A helical tryptophan stood out among the residues of the binding site on 2-amino-3-carboxymuconate-6-semialdehyde decarboxylase, the target of an 81-residue minibinder. All structures and binding changes described here were computed, and none was measured in the laboratory.

Target sequence: MRSIDIHAHISPEGYIRAVEKEEDWYGVGGLSHRFHRAVPRTMWTPEQRLTDMDSLGVDVHVLSTNAVFYCYDADAAKVAAMDWECNDYVSQLTKDHPDRFAGLANLPMQDVAAAATELERAMTQLGLKGAMIDDHVNGITYDDPQFFPLWEVAEQTAP

Starting binder: SRTRIRAHPDEDAAGQVALLPPSAIVDLFGAEESFPESLRRLLRSPPLVAVRVAADGRVIISDPAGRDRVELPPGAVFPRS

Modelled complex:
Amino acid sequence: MRSIDIHAHISPEGYIRAVEKEEDWYGVGGLSHRFHRAVPRTMWTPEQRLTDMDSLGVDVHVLSTNAVFYCYDADAAKVAAMDWECNDYVSQLTKDHPDRFAGLANLPMQDVAAAATELERAMTQLGLKGAMIDDHVNGITYDDPQFFPLWEVAEQTAP
Amino acid sequence: SRTRIRAHPDEDAAGQVALLPPSAIVDLFGAEESFPESLRRLLRSPPLVAVRVAADGRVIISDPAGRDRVELPPGAVFPRS
């Protein structure tokens, strides 16, 4: 039996270091409260995560950053920059451990054009499988036509 | 061999959606010919599908708007070869 966990949330290394230094990281601050609310496993090193996966009999984690990093109500350009760093980090983990990690992108969903551009980069350049997103964007559900360009990215990137 | 899809019990999976192309569903979950017919139909049409894991462990696959959904029981298992 092969086991895959598709909700395996991590924190980017840059965020972890900023928390340790009590520094802001793209406006995702509030060190003590955010650290306490984060699932402890989201702050693990890749080695700690692999050890935990072995102990639980989980063969693959499909990694993504957790919902504190969505930030759909924040400045879109800042969130796009944060997502580039997040997605590059997840990509590197999947390349370091290709049999154990797959990856999903975080996207700046408040700006659909930017989200589509980042999803295309993630899938064609970073080797990520797709994205992890909230089920709505600032109260707007995905039947809204504004999201249609994002769904169409896979026709340009699918094998 | 067979593949089980799960979420870690300590993760808050509610309200989160994995947005995947059909090819990633096949790559991650197993041989397409082993899928229910309803799932195979779903995977032919959209460029992307949405995958959710409910609190009770059900796996729900749909188009991104949540239409045309296919529900799989908790601990759903797919042959890989």

In the starting model, that tryptophan, target W151, contacted binder L19, P47, L48 and P64. The binder's first strand paired with the target backbone from R2 to I6, and its second with target A131 and I133. Each mutant was compared with the parent sequence, the best design up to that point. All replacements were in the binder.

## Mutant 1

A13->P with F29->L rendered the binder no more or less sticky toward the target in the prediction. The loop proline rested against target H7, as alanine had. The smaller leucine in helix 1 gave up the contact with target I6, which therefore seemed dispensable. The parent sequence was retained.

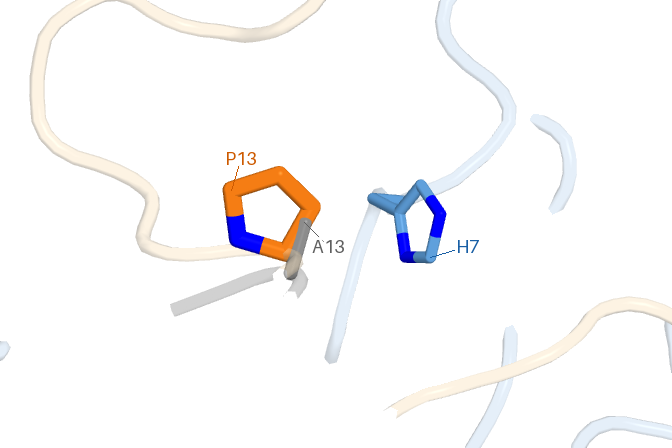
A13->P beside target H7, with the old side chain in gray, the new one in orange and target residues in blue. Each close-up shows one of several predicted models, with close polar atoms joined by dashes; some don't hold up in repeat predictions, and the text doesn't count them.

## Mutant 2

With E11->Y and L48->M, the modelled hold on the target was neither tighter nor looser, and neither replacement was kept. Y11 lay against target H7 and H9 but forfeited the glutamate's salt bridge to target R41. Binder D10 formed one instead, possibly compensating. Methionine, another flexible hydrophobic residue, preserved the loop's contacts with target W151 and A154.

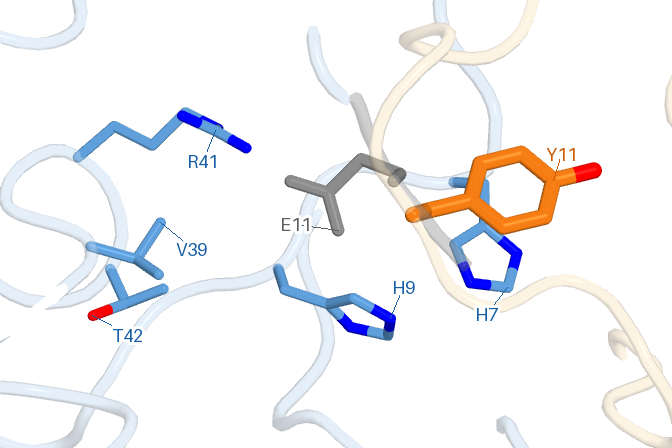
E11->Y with target H7, H9 and R41.

## Mutant 3

L20->E with A24->G probably impaired binding severely, according to the model, and was discarded. The mutant could not be placed reliably on the target. In the parent sequence, L20 of strand 2 had rested on target K129, which A24 only grazed. A carboxylate may have suited the nonpolar part of that lysine poorly, or glycine may have destabilized helix 1.

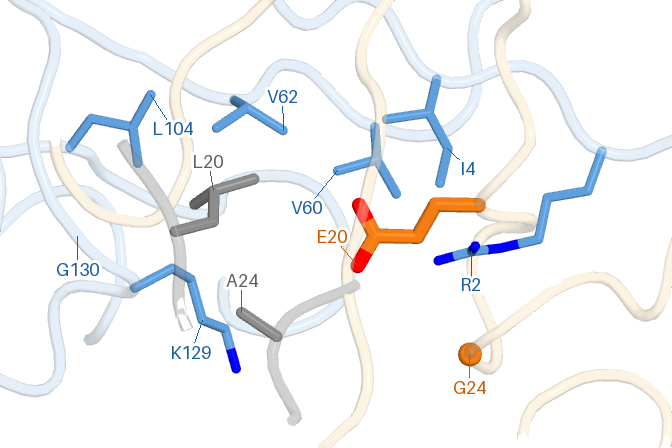
L20->E and A24->G, laid onto the earlier pose, near target V62, L104 and K129.

## Mutant 4

The S23->P, V77->Y mutant showed essentially unchanged predicted binding and was not adopted. Proline in helix 1 lost the serine's contact with target P159, while tyrosine in strand 6 met target M1 as valine had. These contacts with the two ends of the target chain appeared tolerant of change.

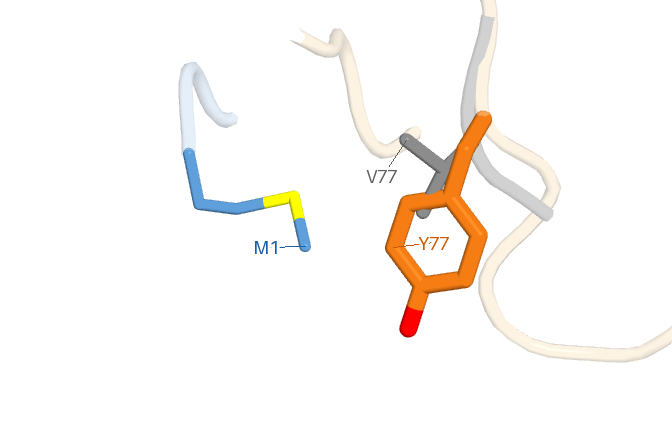
V77->Y beside target M1.

## Mutant 5

Applied together, P64->F and A65->V were predicted to be detrimental to binding and were dropped. The enlarged loop residues still met target W151 and D143, respectively, but binder P47 lost contact with W151. Added bulk may have crowded the residues around the tryptophan, and removing proline may have loosened the loop.

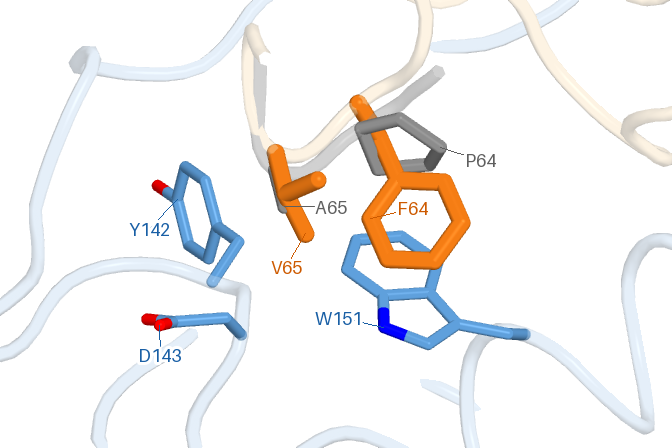
P64->F and A65->V with target Y142, D143 and W151.

## Mutant 6

L19->A with S23->N merited a look for its large predicted loss of binding, and was rejected. No dependable binding arrangement emerged. L19 had hydrogen-bonded to target A131 through its backbone and set its side chain against target A131, I133 and W151. A methyl group plausibly left this hydrophobic patch unfilled, although changing S23, next to target P159, may have contributed.

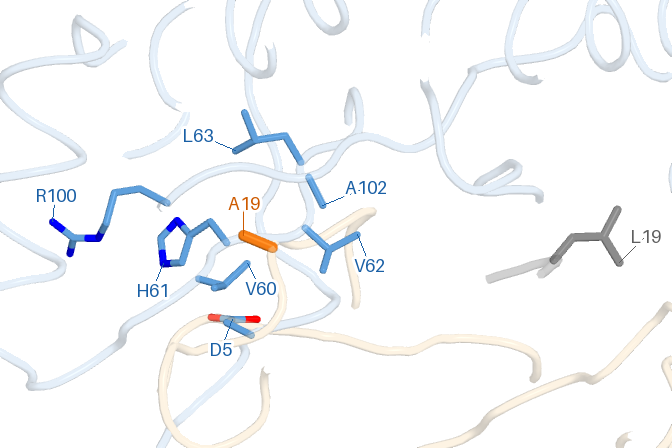
L19->A, laid onto the earlier pose, with target V62, L63 and A102.

## Mutant 7

R6->T with V53->L made the binder stickier toward the target in the prediction, and this mutant became the parent sequence. In strand 1, threonine kept the contacts with target D5 and V58 and added S3. Its backbone still bonded to target I4, though no longer to I6. In strand 3, L53 touched target H7, whereas valine had also touched I6. Binder V17 gained contact with target I133, and binder S23 a hydrogen bond to target E155. Threonine's preference for strands may have helped, but neither replacement was tested alone.

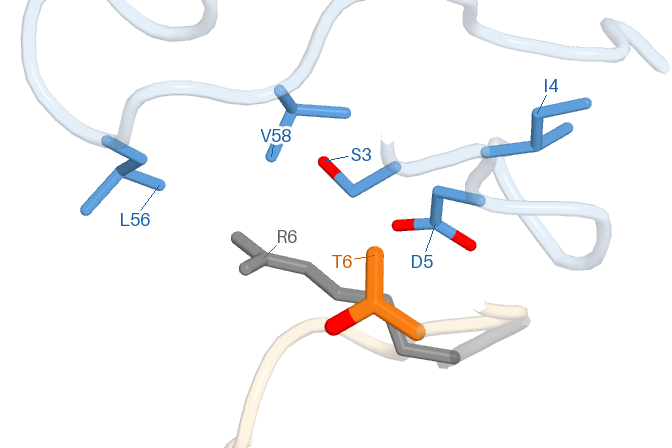
R6->T with target S3, I4, D5 and V58.

## Mutant 8

P21->R and L28->Y loosened the predicted hold on the target and were not kept. Arginine preserved the loop's contact with target M123. Y28 in helix 1 reached target I4 as well as V62, but lost a backbone hydrogen bond to target R2. The salt bridge from binder D27 to target K129 also disappeared, suggesting that the larger ring or the loss of the rigid proline had disturbed the helix.

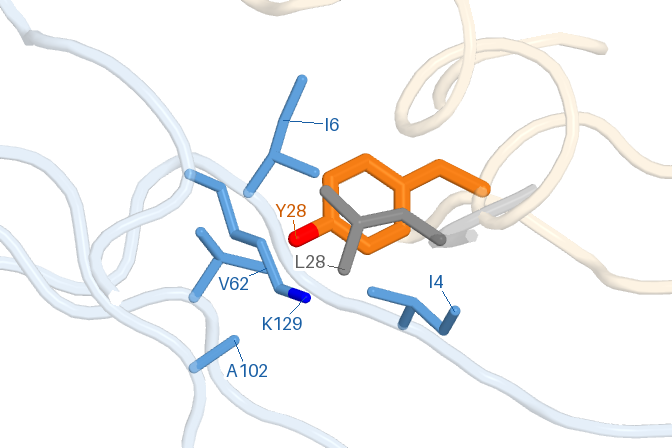
L28->Y with target I4, V62 and K129.

## Mutant 9

R2->E with L20->Y probably improved binding, by the model's estimate, and both joined the parent sequence. E2 kept the contact with target M1 and the backbone pairing with target R2. Y20 spanned target L104 and K129, where leucine had reached only K129. Binder T6 regained its backbone bond to target I6, and binder Q16 gained a hydrogen bond to target Y70. Broader nonpolar coverage by the ring and removal of a positive charge near target R2 were both plausible causes.

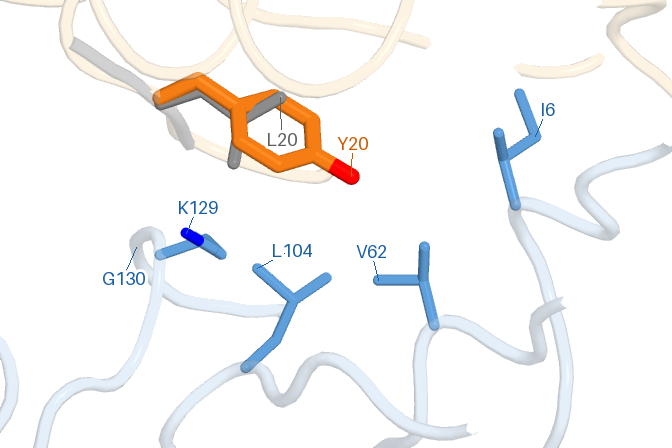
L20->Y with target L104, K129 and G130.

## Mutant 10

The L19->K, L53->R mutant showed greatly reduced predicted binding and was discarded. K19 retained the backbone bond to target A131 and the contact with I133, but met target Y142 in place of W151. R53 lost the leucine's contact with target H7. Positive charges seemed poorly suited to one or both of these formerly hydrophobic positions.

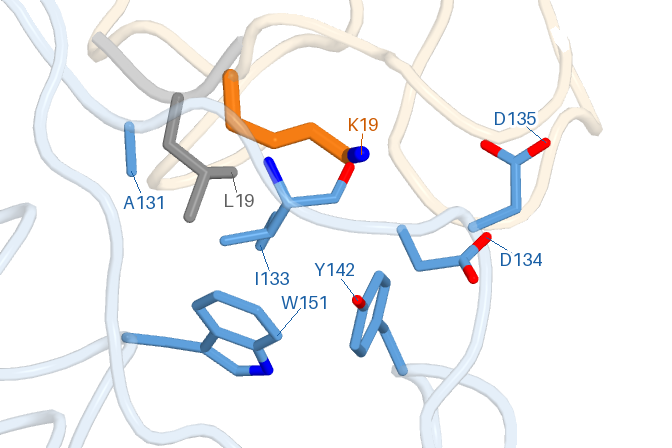
L19->K with target I133, Y142 and W151.

## Mutant 11

R4->K with F29->Y was predicted to be neutral for binding, so the parent sequence stood. Lysine conserved the charge, the contact with target M1 and the backbone bonds to target R2 and I4. Y29 sat more closely against target I6 than phenylalanine had, without evident benefit.

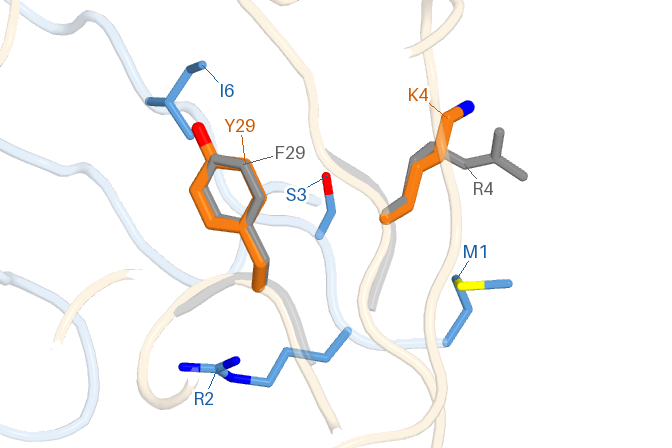
R4->K and F29->Y with target M1, R2 and I6.

## Mutant 12

A18->V with L53->Y deserved attention for sharply impairing predicted binding, and was rejected. V18 in strand 2 added target L104 to its contact with M132. Y53 kept target H7 and added both a contact and a hydrogen bond with target I6, the latter to its backbone. However, binder Q16 lost its close fit against target H7 and Y70. The larger side chains may have wedged the surfaces out of alignment.

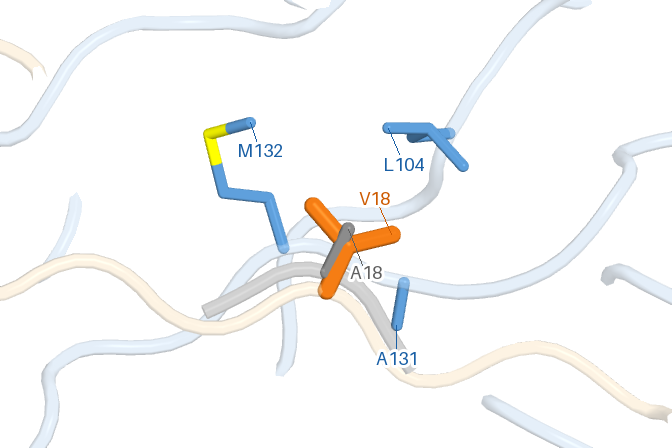
A18->V with target L104, A131 and M132.

## Mutant 13

A13->L with L19->H rendered the binder far less sticky toward the target in the model, and both were dropped. L13 left target H7 for H9 and N66. H19 still met target A131, I133 and W151, but the binder shifted, and its G15 lost the backbone bond to target D135. A polar ring may have been a poor substitute for leucine, or the bulkier loop may have displaced the binder.

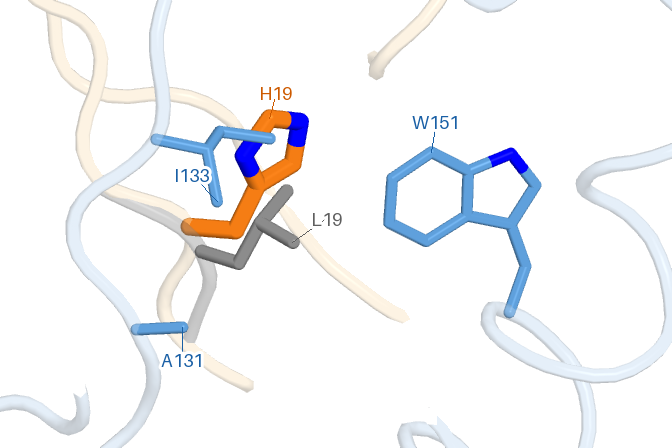
L19->H with target A131, I133 and W151.

## Mutant 14

After R52->Y and A65->K, the computed hold on the target was looser, and the parent sequence was retained. Y52 in strand 3 lost the arginine's marginal contact with target D135. K65 left target D143 for F148 and a salt bridge with E152, while binder T6 lost its backbone bond to target I6. Together with mutant 5, this hinted that position 65 suited a small residue.

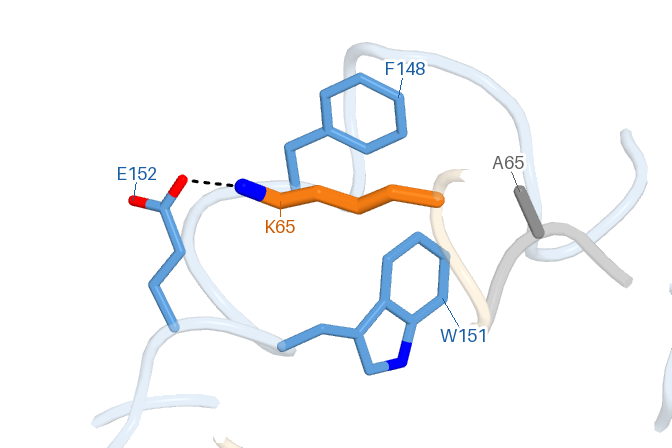
A65->K, with the old binder laid onto the new pose, near target F148, W151 and E152.

## Mutant 15

E2->Y with H8->R probably made no difference to binding in the model and was not adopted. Y2 kept the same contacts with target M1 and R2, suggesting that a negative charge was not essential there. In the loop, R8 preserved the backbone bond to target D5 and formed a salt bridge with target D52. It also lay near the like-charged target R41, which may have cancelled the gain.

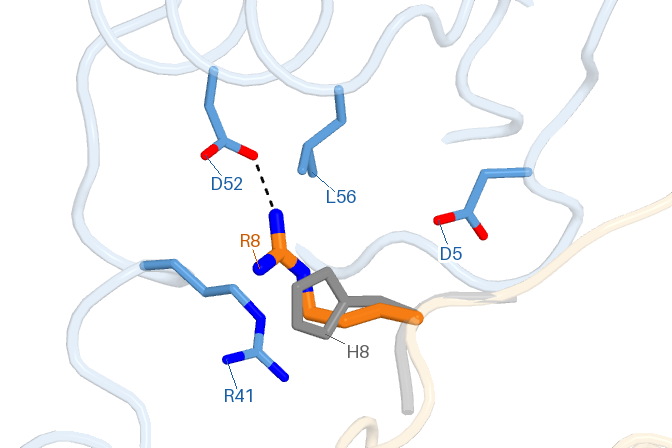
H8->R with target D5, R41 and D52.

## Mutant 16

The R4->Q, I5->T mutant showed reduced predicted binding and was set aside. Q4 retained the contact with target M1 and the backbone bonds to target R2 and I4. T5 only brushed target I4 and I6, whereas isoleucine had rested firmly against I6. Loss of this hydrophobic contact was the more apparent explanation, though the charge at position 4 had also been removed.

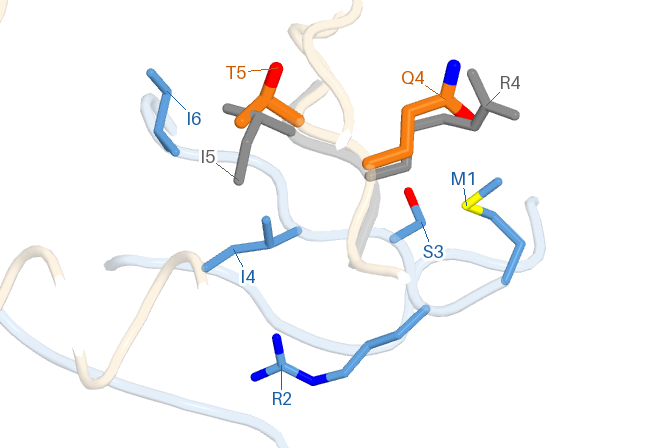
R4->Q and I5->T with target M1, R2, I4 and I6.

## Mutant 17

Applied to the parent sequence, L19->V and Y20->A were predicted to be detrimental to binding and were not kept. The still hydrophobic V19 maintained the backbone bond to target A131 and the contacts with I133 and W151. A20 lost target L104 and merely skimmed K129 and G130. Removal of the ring offered the simplest explanation, although valine's shorter reach could not be excluded.

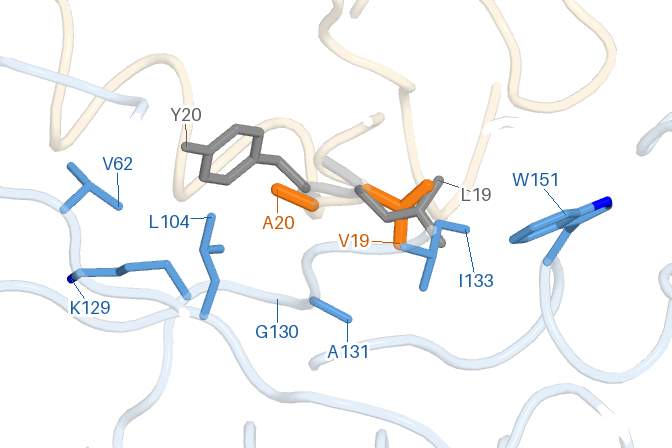
L19->V and Y20->A with target L104, K129, I133 and W151.

## Mutant 18

A7->L with V17->F was notable for a large predicted loss of binding, and was discarded. Like alanine, the loop leucine made only glancing contact near target D5. F17 in strand 2 kept its backbone bond to target I133 and extended its side-chain contacts from D135 to I133 and Y142. Meanwhile, the hydrogen bonds from binder T6 to target I6 and from binder Q16 to target Y70 vanished. Bulk may have strained the fit, but the contacts did not clearly account for so large an effect.

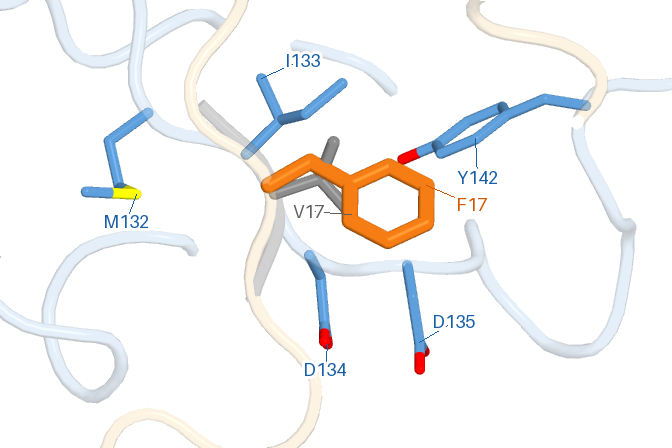
V17->F with target I133, D135 and Y142.

## Mutant 19

I5->E with A18->G left the binder much less sticky toward the target in the prediction, and was rejected. E5 lost the contact with target I6, G18 scarcely reached target M132, and binder E2 came unpaired from target R2. Each strand had lost a nonpolar contact, and glycine's flexibility may also have weakened strand 2.

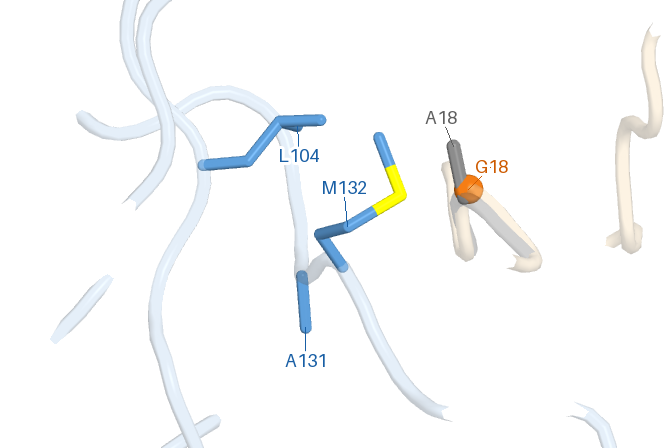
A18->G with target L104, A131 and M132.

## Final design

The best design was mutant 9, which carried R2->E, R6->T, L20->Y and V53->L. Its interface was modelled with confidence, and its predicted binding was far better than that of the starting binder.

Final sequence: SETRITAHPDEDAAGQVALYPPSAIVDLFGAEESFPESLRRLLRSPPLVAVRLAADGRVIISDPAGRDRVELPPGAVFPRS

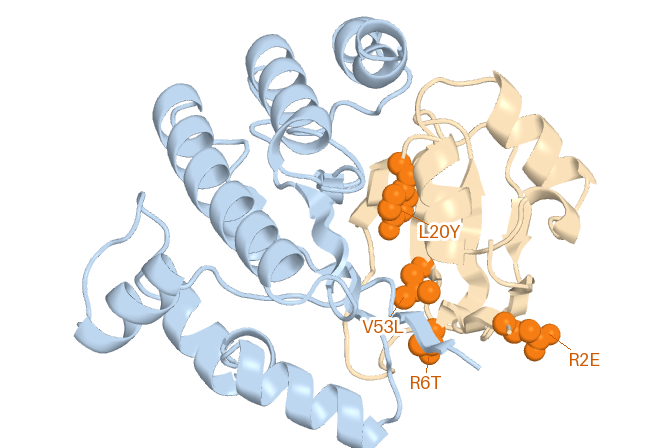
The final complex, with the target in pale blue, the binder in pale orange and the side chains that differ from the start as orange spheres.

## Preferences of the target

The predictions favored a binder that paired its backbone with two target segments, R2 to I6 and A131 to D135, and supported both with well-fitted nonpolar side chains. Because every mutant carried two replacements, the preferences at individual positions remained inferences.

In binder strand 1, the predictions favored isoleucine at position 5 against target I6, with threonine at 6. In strand 2, they favored valine at 17, alanine at 18 against target M132, leucine at 19 against target I133 and W151, and tyrosine at 20 across target L104 and K129. Leucine suited binder position 53 beside target H7, as did the compact P64 and A65 near target W151 and D143. Binder positions 2, 11, 29, 48 and 77 tolerated the alternatives tested.

The changes to avoid were polar or charged residues at binder positions 5 and 19, alanine at 19 or 20, glutamate at 20, glycine at 18, arginine or tyrosine at 53, and added bulk at 17, 18, 64 or 65. Extra contacts did not ensure better predicted binding, particularly when existing hydrogen bonds were lost.